Changing an antibody Fv against a DUF4440 domain-containing protein

The target is a DUF4440 domain-containing protein from Halioglobus sp.: MDQSHHKVLESQERELVSPDSRKNRSRIAELLADNFEEYGSSGKVFRKSDVLASLGSSVNYSLTDFSFRDIAKGITLVKYRSQTEGQVALRSSIWVQSEGNWRLLHHQATVVPHAT

The starting Fv, numbered sequentially along each chain: VH: EVHLLESGGNLVQPGGSLRLSCAASGFTFSDYVMSWVRQAPGKGLEWVSGVSSTGNYIDYADAVKGRFTITRDNSKNTLYLQMNSLRAEDTAIYYCAKGLSTSYVFGFGSWGQGTLVTVSS VL: DIQMTQSPSSLSASVGDRVTITCQASQDINNNLAWYQQKPGKAPELRIYDASKLHTGVPSRFSGSGSGTDFTFTISSLQPEDIATYYCQQDNQYPLTFGPGTKVDIK

All structures and binding effects here are computed predictions, not measurements.

Heavy-chain Asn56, in CDR-H2, hydrogen-bonds to the backbone of the target's Val45 and packs on Phe46. Does N56R reduce predicted affinity relative to the template, meaning the best design so far, here the starting Fv?

Prediction: Yes, it reduces it. The design has no reliable pose, so its contacts are unknown. A short amide may suit this target strand better than a long, charged side chain.

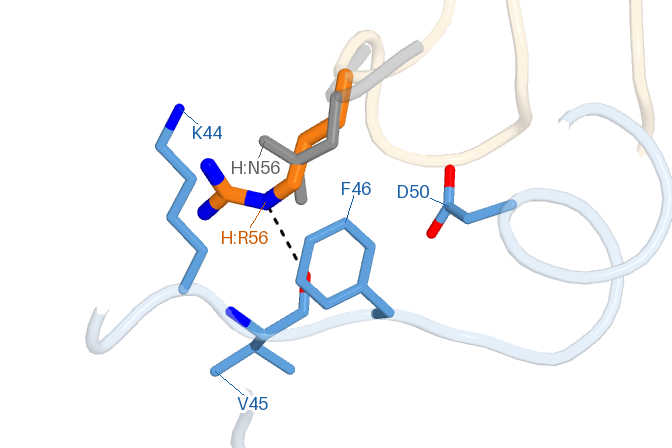
Heavy-chain N56R beside the target's Lys44, Val45, Phe46 and Asp50, with the old side chain gray, the new one orange and target residues blue. Dashes in these pictures mark polar contacts in a single prediction; the text counts only contacts that most of the models share.

Heavy-chain Ser101, in CDR-H3, makes no steady contact with the target. Does S101G raise predicted binding?

Prediction: It doesn't; it lowers it, and the pose is uncertain. Contacts offer no explanation, though glycine may make the loop too flexible.

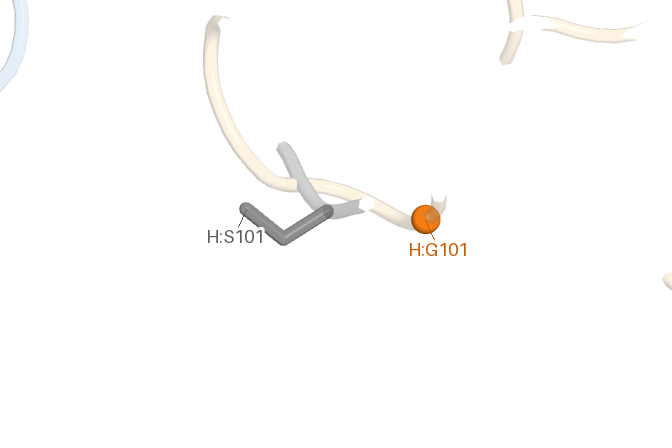
Heavy-chain S101G, with no target residue close enough to be drawn.

Heavy-chain Ser52, in CDR-H2, rests against the target's Asp50 and hydrogen-bonds to it. May I ask whether S52D weakens the modelled hold on the target?

Prediction: Yes, the hold is reduced. No dependable pose emerges. The change probably replaces a hydrogen-bond donor with a negative charge that Asp50 repels.

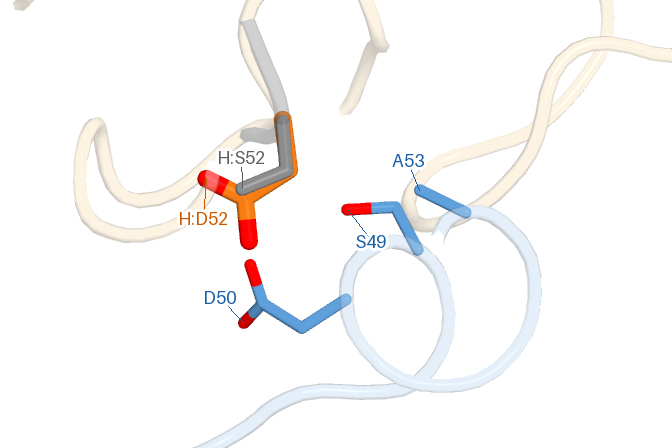
Heavy-chain S52D laid onto the template's pose, near the target's Ser49, Asp50 and Ala53.

Heavy-chain Tyr104, in CDR-H3, only grazes the target's Arg25 and Ser26. Is it true or false that the Y104L design and the template are predicted to bind about equally?

Prediction: False; the design binds worse and cannot be placed with confidence. Such faint contacts do not account for the loss, but the ring may support the loop's shape.

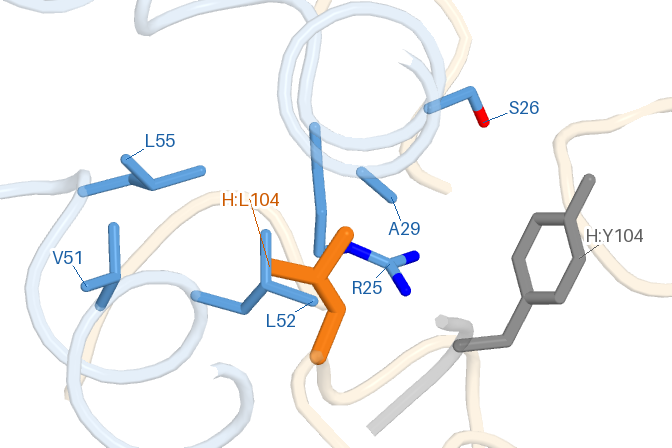
Heavy-chain Y104L laid onto the template's pose, near the target's Arg25, Ser26, Ala29 and Leu52.

Light-chain Asn32, in CDR-L1, hydrogen-bonds to the backbone of the target's Lys23. Can N32D be regarded as beneficial for predicted engagement?

Prediction: No, it is detrimental, and the binding geometry is unresolved. Aspartate might seem to suit the target's Lys23 and Arg25, but it cannot donate a hydrogen bond as the amide can, which may matter more.

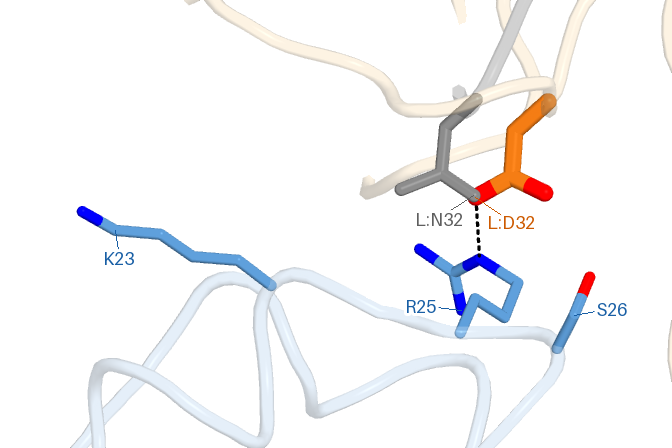
Light-chain N32D beside the target's Lys23, Arg25 and Ser26.

Back at heavy-chain Ser52, whose hydroxyl bonds to the target's Asp50, does S52R reduce predicted affinity?

Prediction: Yes, it reduces it, leaving no trustworthy pose. Arginine complements Asp50 in charge but is probably too long for this spot against the target's helix. Neither charged replacement matches the small, neutral serine.

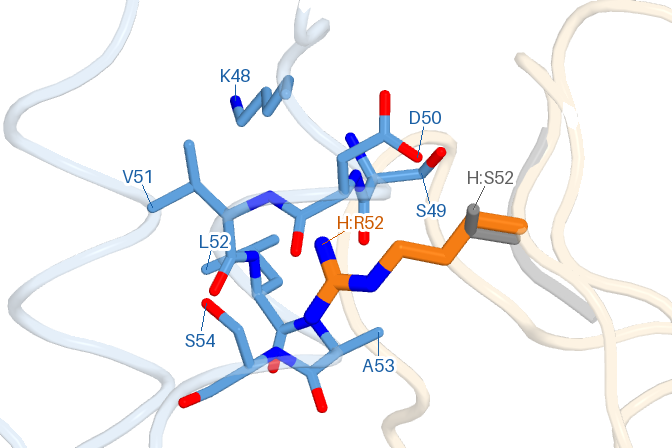
Heavy-chain S52R laid onto the template's pose, near the target's helix from Lys48 to Ser54.

Heavy-chain Thr102, in CDR-H3, lightly brushes the target's Asp34, Lys48 and Leu52. Does T102I raise predicted binding?

Prediction: It does, and this design becomes the template. Ile102 packs on the target's Lys48, although heavy-chain Asp31 loses its salt bridge to the target's Arg47. Lysine has a long hydrocarbon stem beneath its charge, and isoleucine likely covers it better than the smaller, polar threonine.

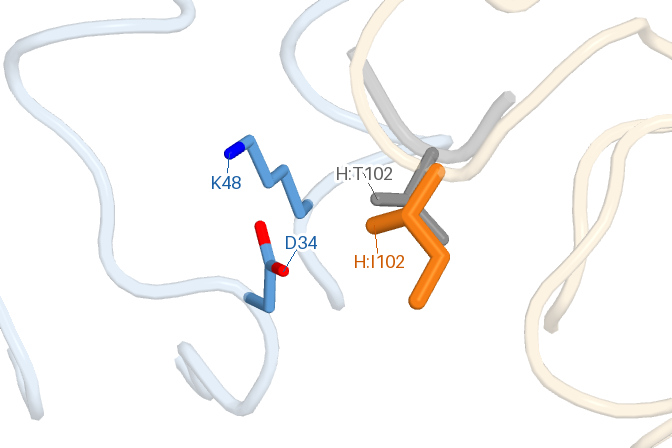
Heavy-chain T102I beside the target's Asp34 and Lys48.

Heavy-chain Ser52 still touches and hydrogen-bonds to the target's Asp50. Would S52T loosen the modelled hold?

Prediction: No, the hold becomes firmer, and S52T joins T102I in the template. Thr52 keeps the Asp50 contacts and also packs on the target's Ser49. Heavy-chain Asp31 regains its salt bridge to Arg47, while heavy-chain Asn56 gains a hydrogen bond to Asp50 and stops packing on the target's Lys44. The added methyl group seems to fill a small gap without sacrificing the hydroxyl.

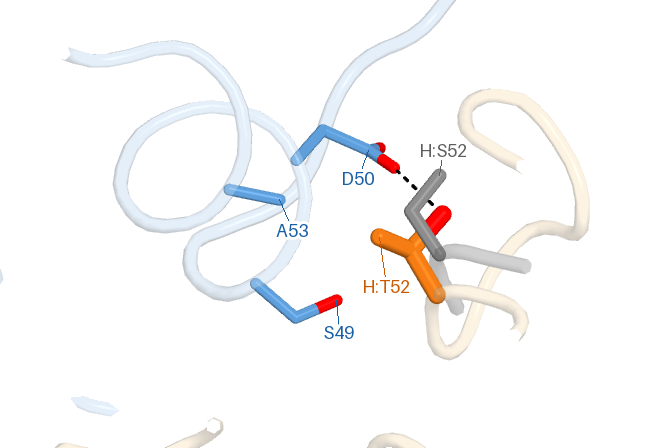
Heavy-chain S52T beside the target's Ser49, Asp50 and Ala53.

Heavy-chain Ser53, in CDR-H2, hydrogen-bonds to the target's Ser49 through both backbone and side chain. Is it true or false that the S53F design and the template are expected to bind about equally?

Prediction: False; the design binds far worse, with no convincing pose. Phenylalanine gives up the hydroxyl and probably crowds a close polar contact near the start of the target's helix.

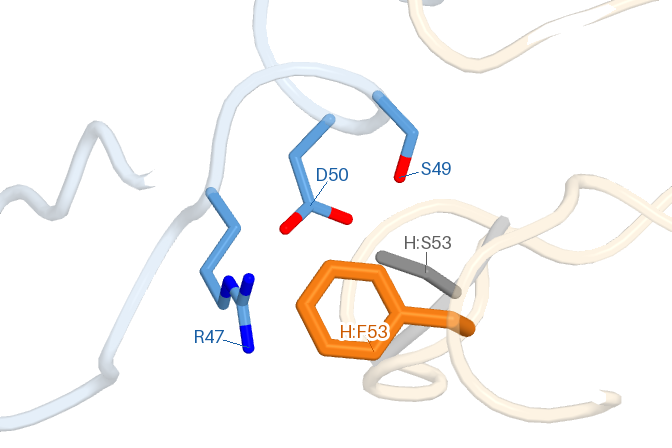
Heavy-chain S53F beside the target's Arg47, Ser49 and Asp50.

With heavy-chain Ser53 and its bonds to the target's Ser49 still in the template, can S53Q be regarded as beneficial for predicted engagement?

Prediction: No, it is detrimental. Gln53 hydrogen-bonds to Ser49, including its backbone, and packs on the target's Arg47 and Ser49. However, heavy-chain Asn56 loses its bond to the target's Asp50, and heavy-chain Ile102 comes off Lys48. The longer side chain appears to make its own contacts at the expense of others, suggesting that this position needs to stay small.

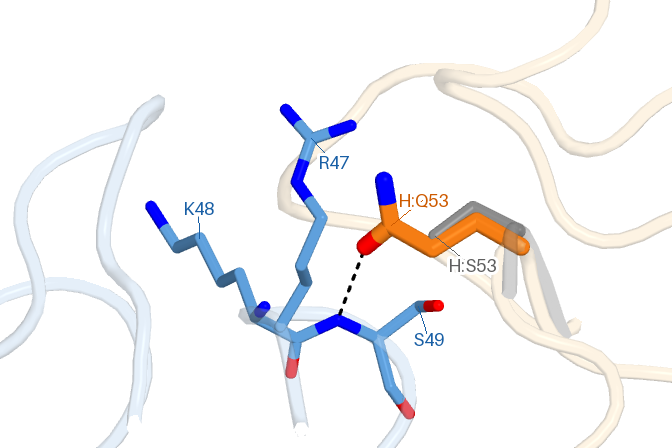
Heavy-chain S53Q beside the target's Arg47, Lys48 and Ser49.

Heavy-chain Asn56 now hydrogen-bonds to the target's Val45 backbone and to Asp50, and packs on Phe46 and Asp50. Does N56L reduce predicted affinity?

Prediction: Yes, it reduces it. Leu56 keeps the packing but forms neither hydrogen bond. Because leucine is close to asparagine in size, the missing polar group is the likely cause.

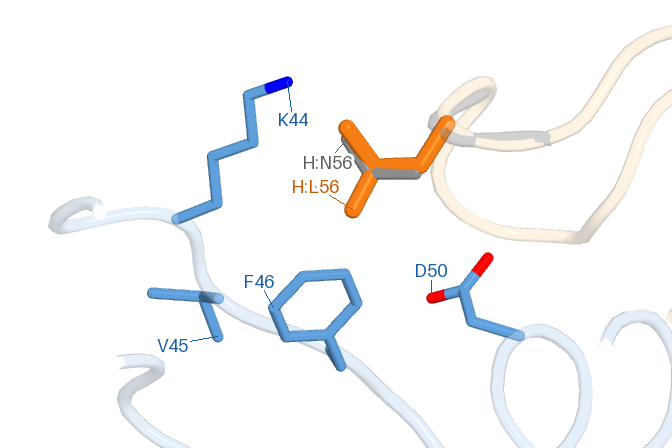
Heavy-chain N56L beside the target's Lys44, Val45, Phe46 and Asp50.

Heavy-chain Val105, in CDR-H3, lies against the target's Ser49 and Leu52. Does V105F raise predicted binding?

Prediction: It doesn't; it lowers it sharply. Phe105 packs on the target's Leu52 and Ala53 but no longer on Ser49, and heavy-chain Ile102 loses its contact with Lys48. The ring is probably too bulky to sit against this helix without displacing the rest of the loop.

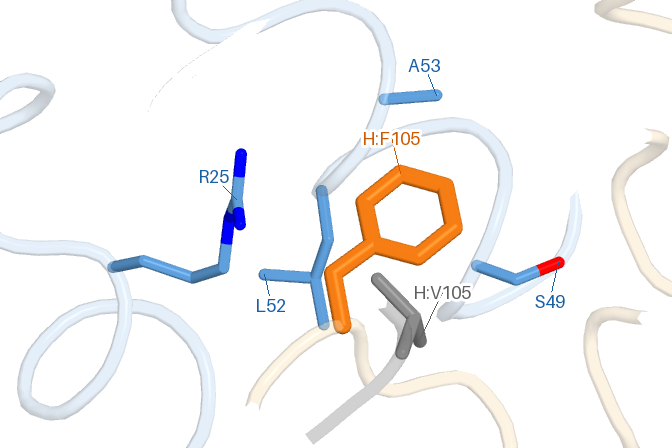
Heavy-chain V105F beside the target's Arg25, Ser49, Leu52 and Ala53.

Staying with heavy-chain Val105, which touches the target's Ser49 and Leu52, may I ask whether V105P weakens the modelled hold?

Prediction: No, the hold becomes firmer, and V105P is carried into the template. Pro105 packs only on Leu52, but heavy-chain Phe106 now reaches Leu52 too. Light-chain Asn32 gains a hydrogen bond to the target's Arg25, and light-chain Asp50 one to the target's Ser26. Compact, rigid proline may set the loop in a shape that lets both chains fit more closely.

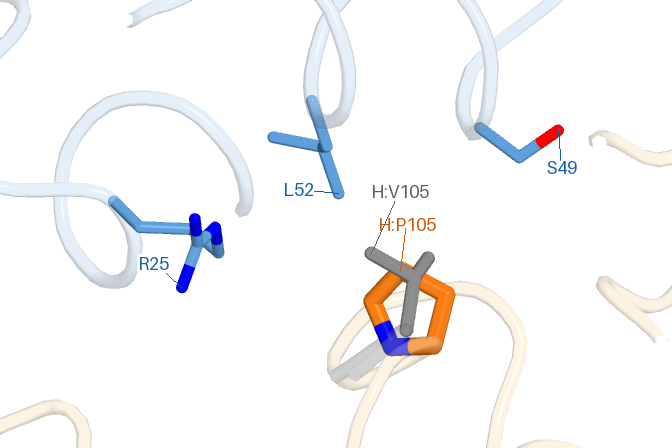
Heavy-chain V105P beside the target's Arg25, Ser49 and Leu52.

Heavy-chain Val33, in CDR-H1, makes only marginal contact with the target's Ser49. Is it true or false that the V33T design and the template are predicted to bind about equally?

Prediction: False; the design binds worse. Thr33 touches Ser49 just as faintly, so the contacts leave this unexplained. The new hydroxyl may lack a partner in a spot that suits a nonpolar group.

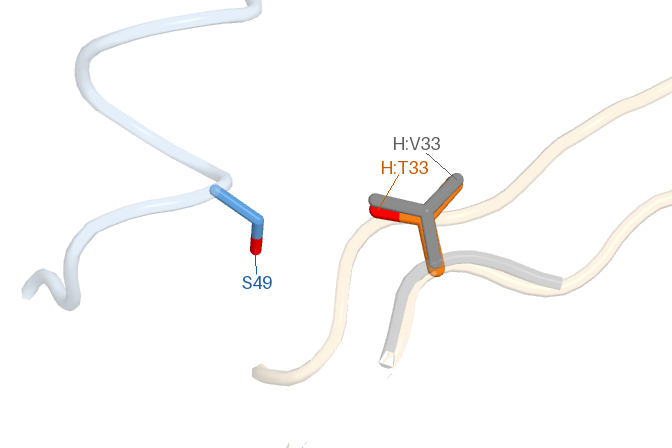
Heavy-chain V33T beside the target's Ser49.

Heavy-chain Thr52 packs on the target's Ser49 and Asp50 and hydrogen-bonds to Asp50. Can T52W be regarded as beneficial for predicted engagement?

Prediction: No, it is strongly detrimental, and no reliable pose is found. Tryptophan removes the hydroxyl and likely overfills a space that takes serine or threonine.

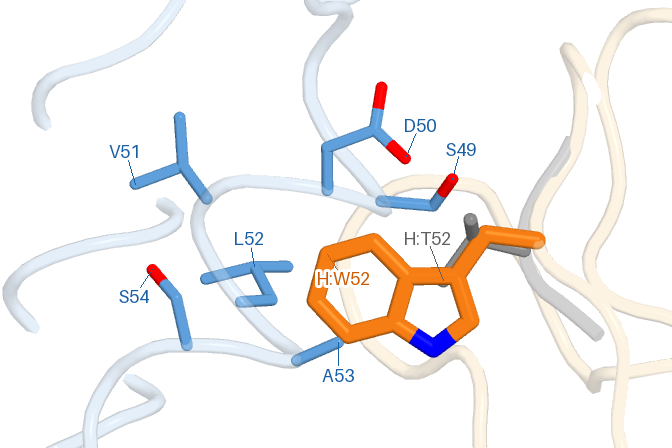
Heavy-chain T52W laid onto the template's pose, near the target's helix from Ser49 to Ser54.

Heavy-chain Asn56 links the target's Val45 backbone and Asp50 by hydrogen bonds while resting on Phe46 and Asp50. Does N56Q reduce predicted affinity?

Prediction: Yes, it reduces it. Gln56 keeps the Val45 bond and the Phe46 packing but loses Asp50, and new packing of light-chain Asn30 on the target's Asn24 does not make up the difference. With arginine and leucine also faring worse, this position seems to need both an amide and asparagine's short reach.

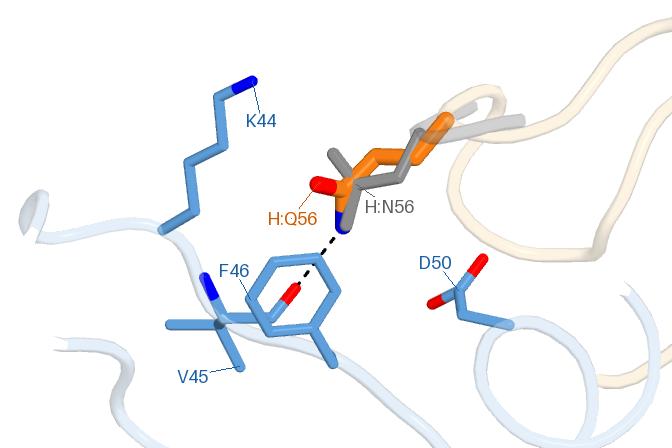
Heavy-chain N56Q beside the target's Lys44, Val45, Phe46 and Asp50.

Heavy-chain Ser103, in CDR-H3, hydrogen-bonds to the target's Asp34 and Lys48. Does S103A raise predicted binding?

Prediction: It doesn't; it lowers it. Ala103 merely skims the target's Ala29, Asp34, Lys48 and Leu52. A hydroxyl can donate a hydrogen bond to aspartate and accept one from lysine, and losing that link probably explains the drop.

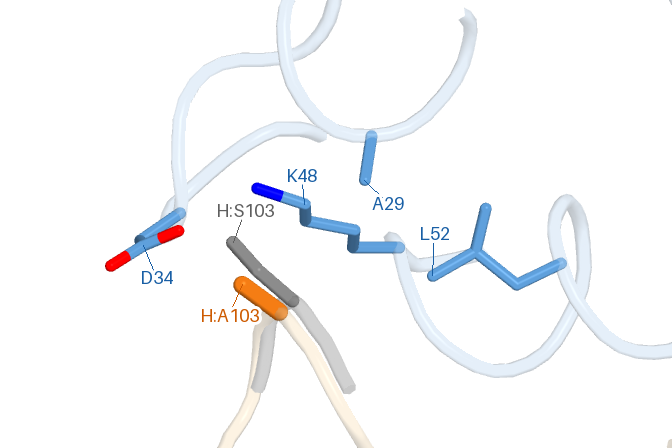
Heavy-chain S103A beside the target's Ala29, Asp34, Lys48 and Leu52.

The best design overall carries heavy-chain S52T, T102I and V105P. It is predicted to bind far better than the starting Fv, with moderate confidence in the modelled interface.

Its sequence: VH: EVHLLESGGNLVQPGGSLRLSCAASGFTFSDYVMSWVRQAPGKGLEWVSGVTSTGNYIDYADAVKGRFTITRDNSKNTLYLQMNSLRAEDTAIYYCAKGLSISYPFGFGSWGQGTLVTVSS VL: DIQMTQSPSSLSASVGDRVTITCQASQDINNNLAWYQQKPGKAPELRIYDASKLHTGVPSRFSGSGSGTDFTFTISSLQPEDIATYYCQQDNQYPLTFGPGTKVDIK

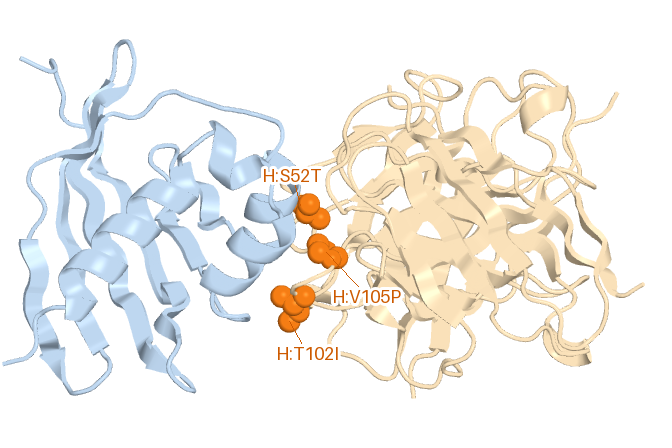
The final complex, with the target pale blue, the binder pale orange and the side chains that differ from the start as orange spheres.

What does this target want from a binder? Around its Val45 to Asp50, the predictions favor short, neutral, polar side chains in CDR-H2: threonine at heavy-chain 52, serine at 53 and asparagine at 56. Heavy-chain Thr54 also bonds to the target's Asp50, Tyr57 lies across Phe46 and the helix, and Asp31 pairs with Arg47, although those binder positions remain untested.

In CDR-H3, the predictions favor nonpolar isoleucine at heavy-chain 102 against the target's Lys48, a hydroxyl at 103 between Asp34 and Lys48, and compact proline at 105 on Leu52, with Phe106 packing alongside. The light chain engages the target's Lys23, Arg25 and Ser26 through Asn30, Asn32, Asp50, Asp91 and Asn92. Only Asn32 is tested there, and its amide is preferred to an acid.

The predictions argue most strongly against aromatic bulk at heavy-chain 52, 53 and 105. They also disfavor a charge at heavy-chain 52 or 56, longer side chains at 53 or 56, and loss of the hydrogen-bonding groups at 56 and 103. Heavy-chain Val33, Ser101 and Tyr104 are best kept too: each has little or no target contact when tested, yet the replacement tried at each lowers predicted binding.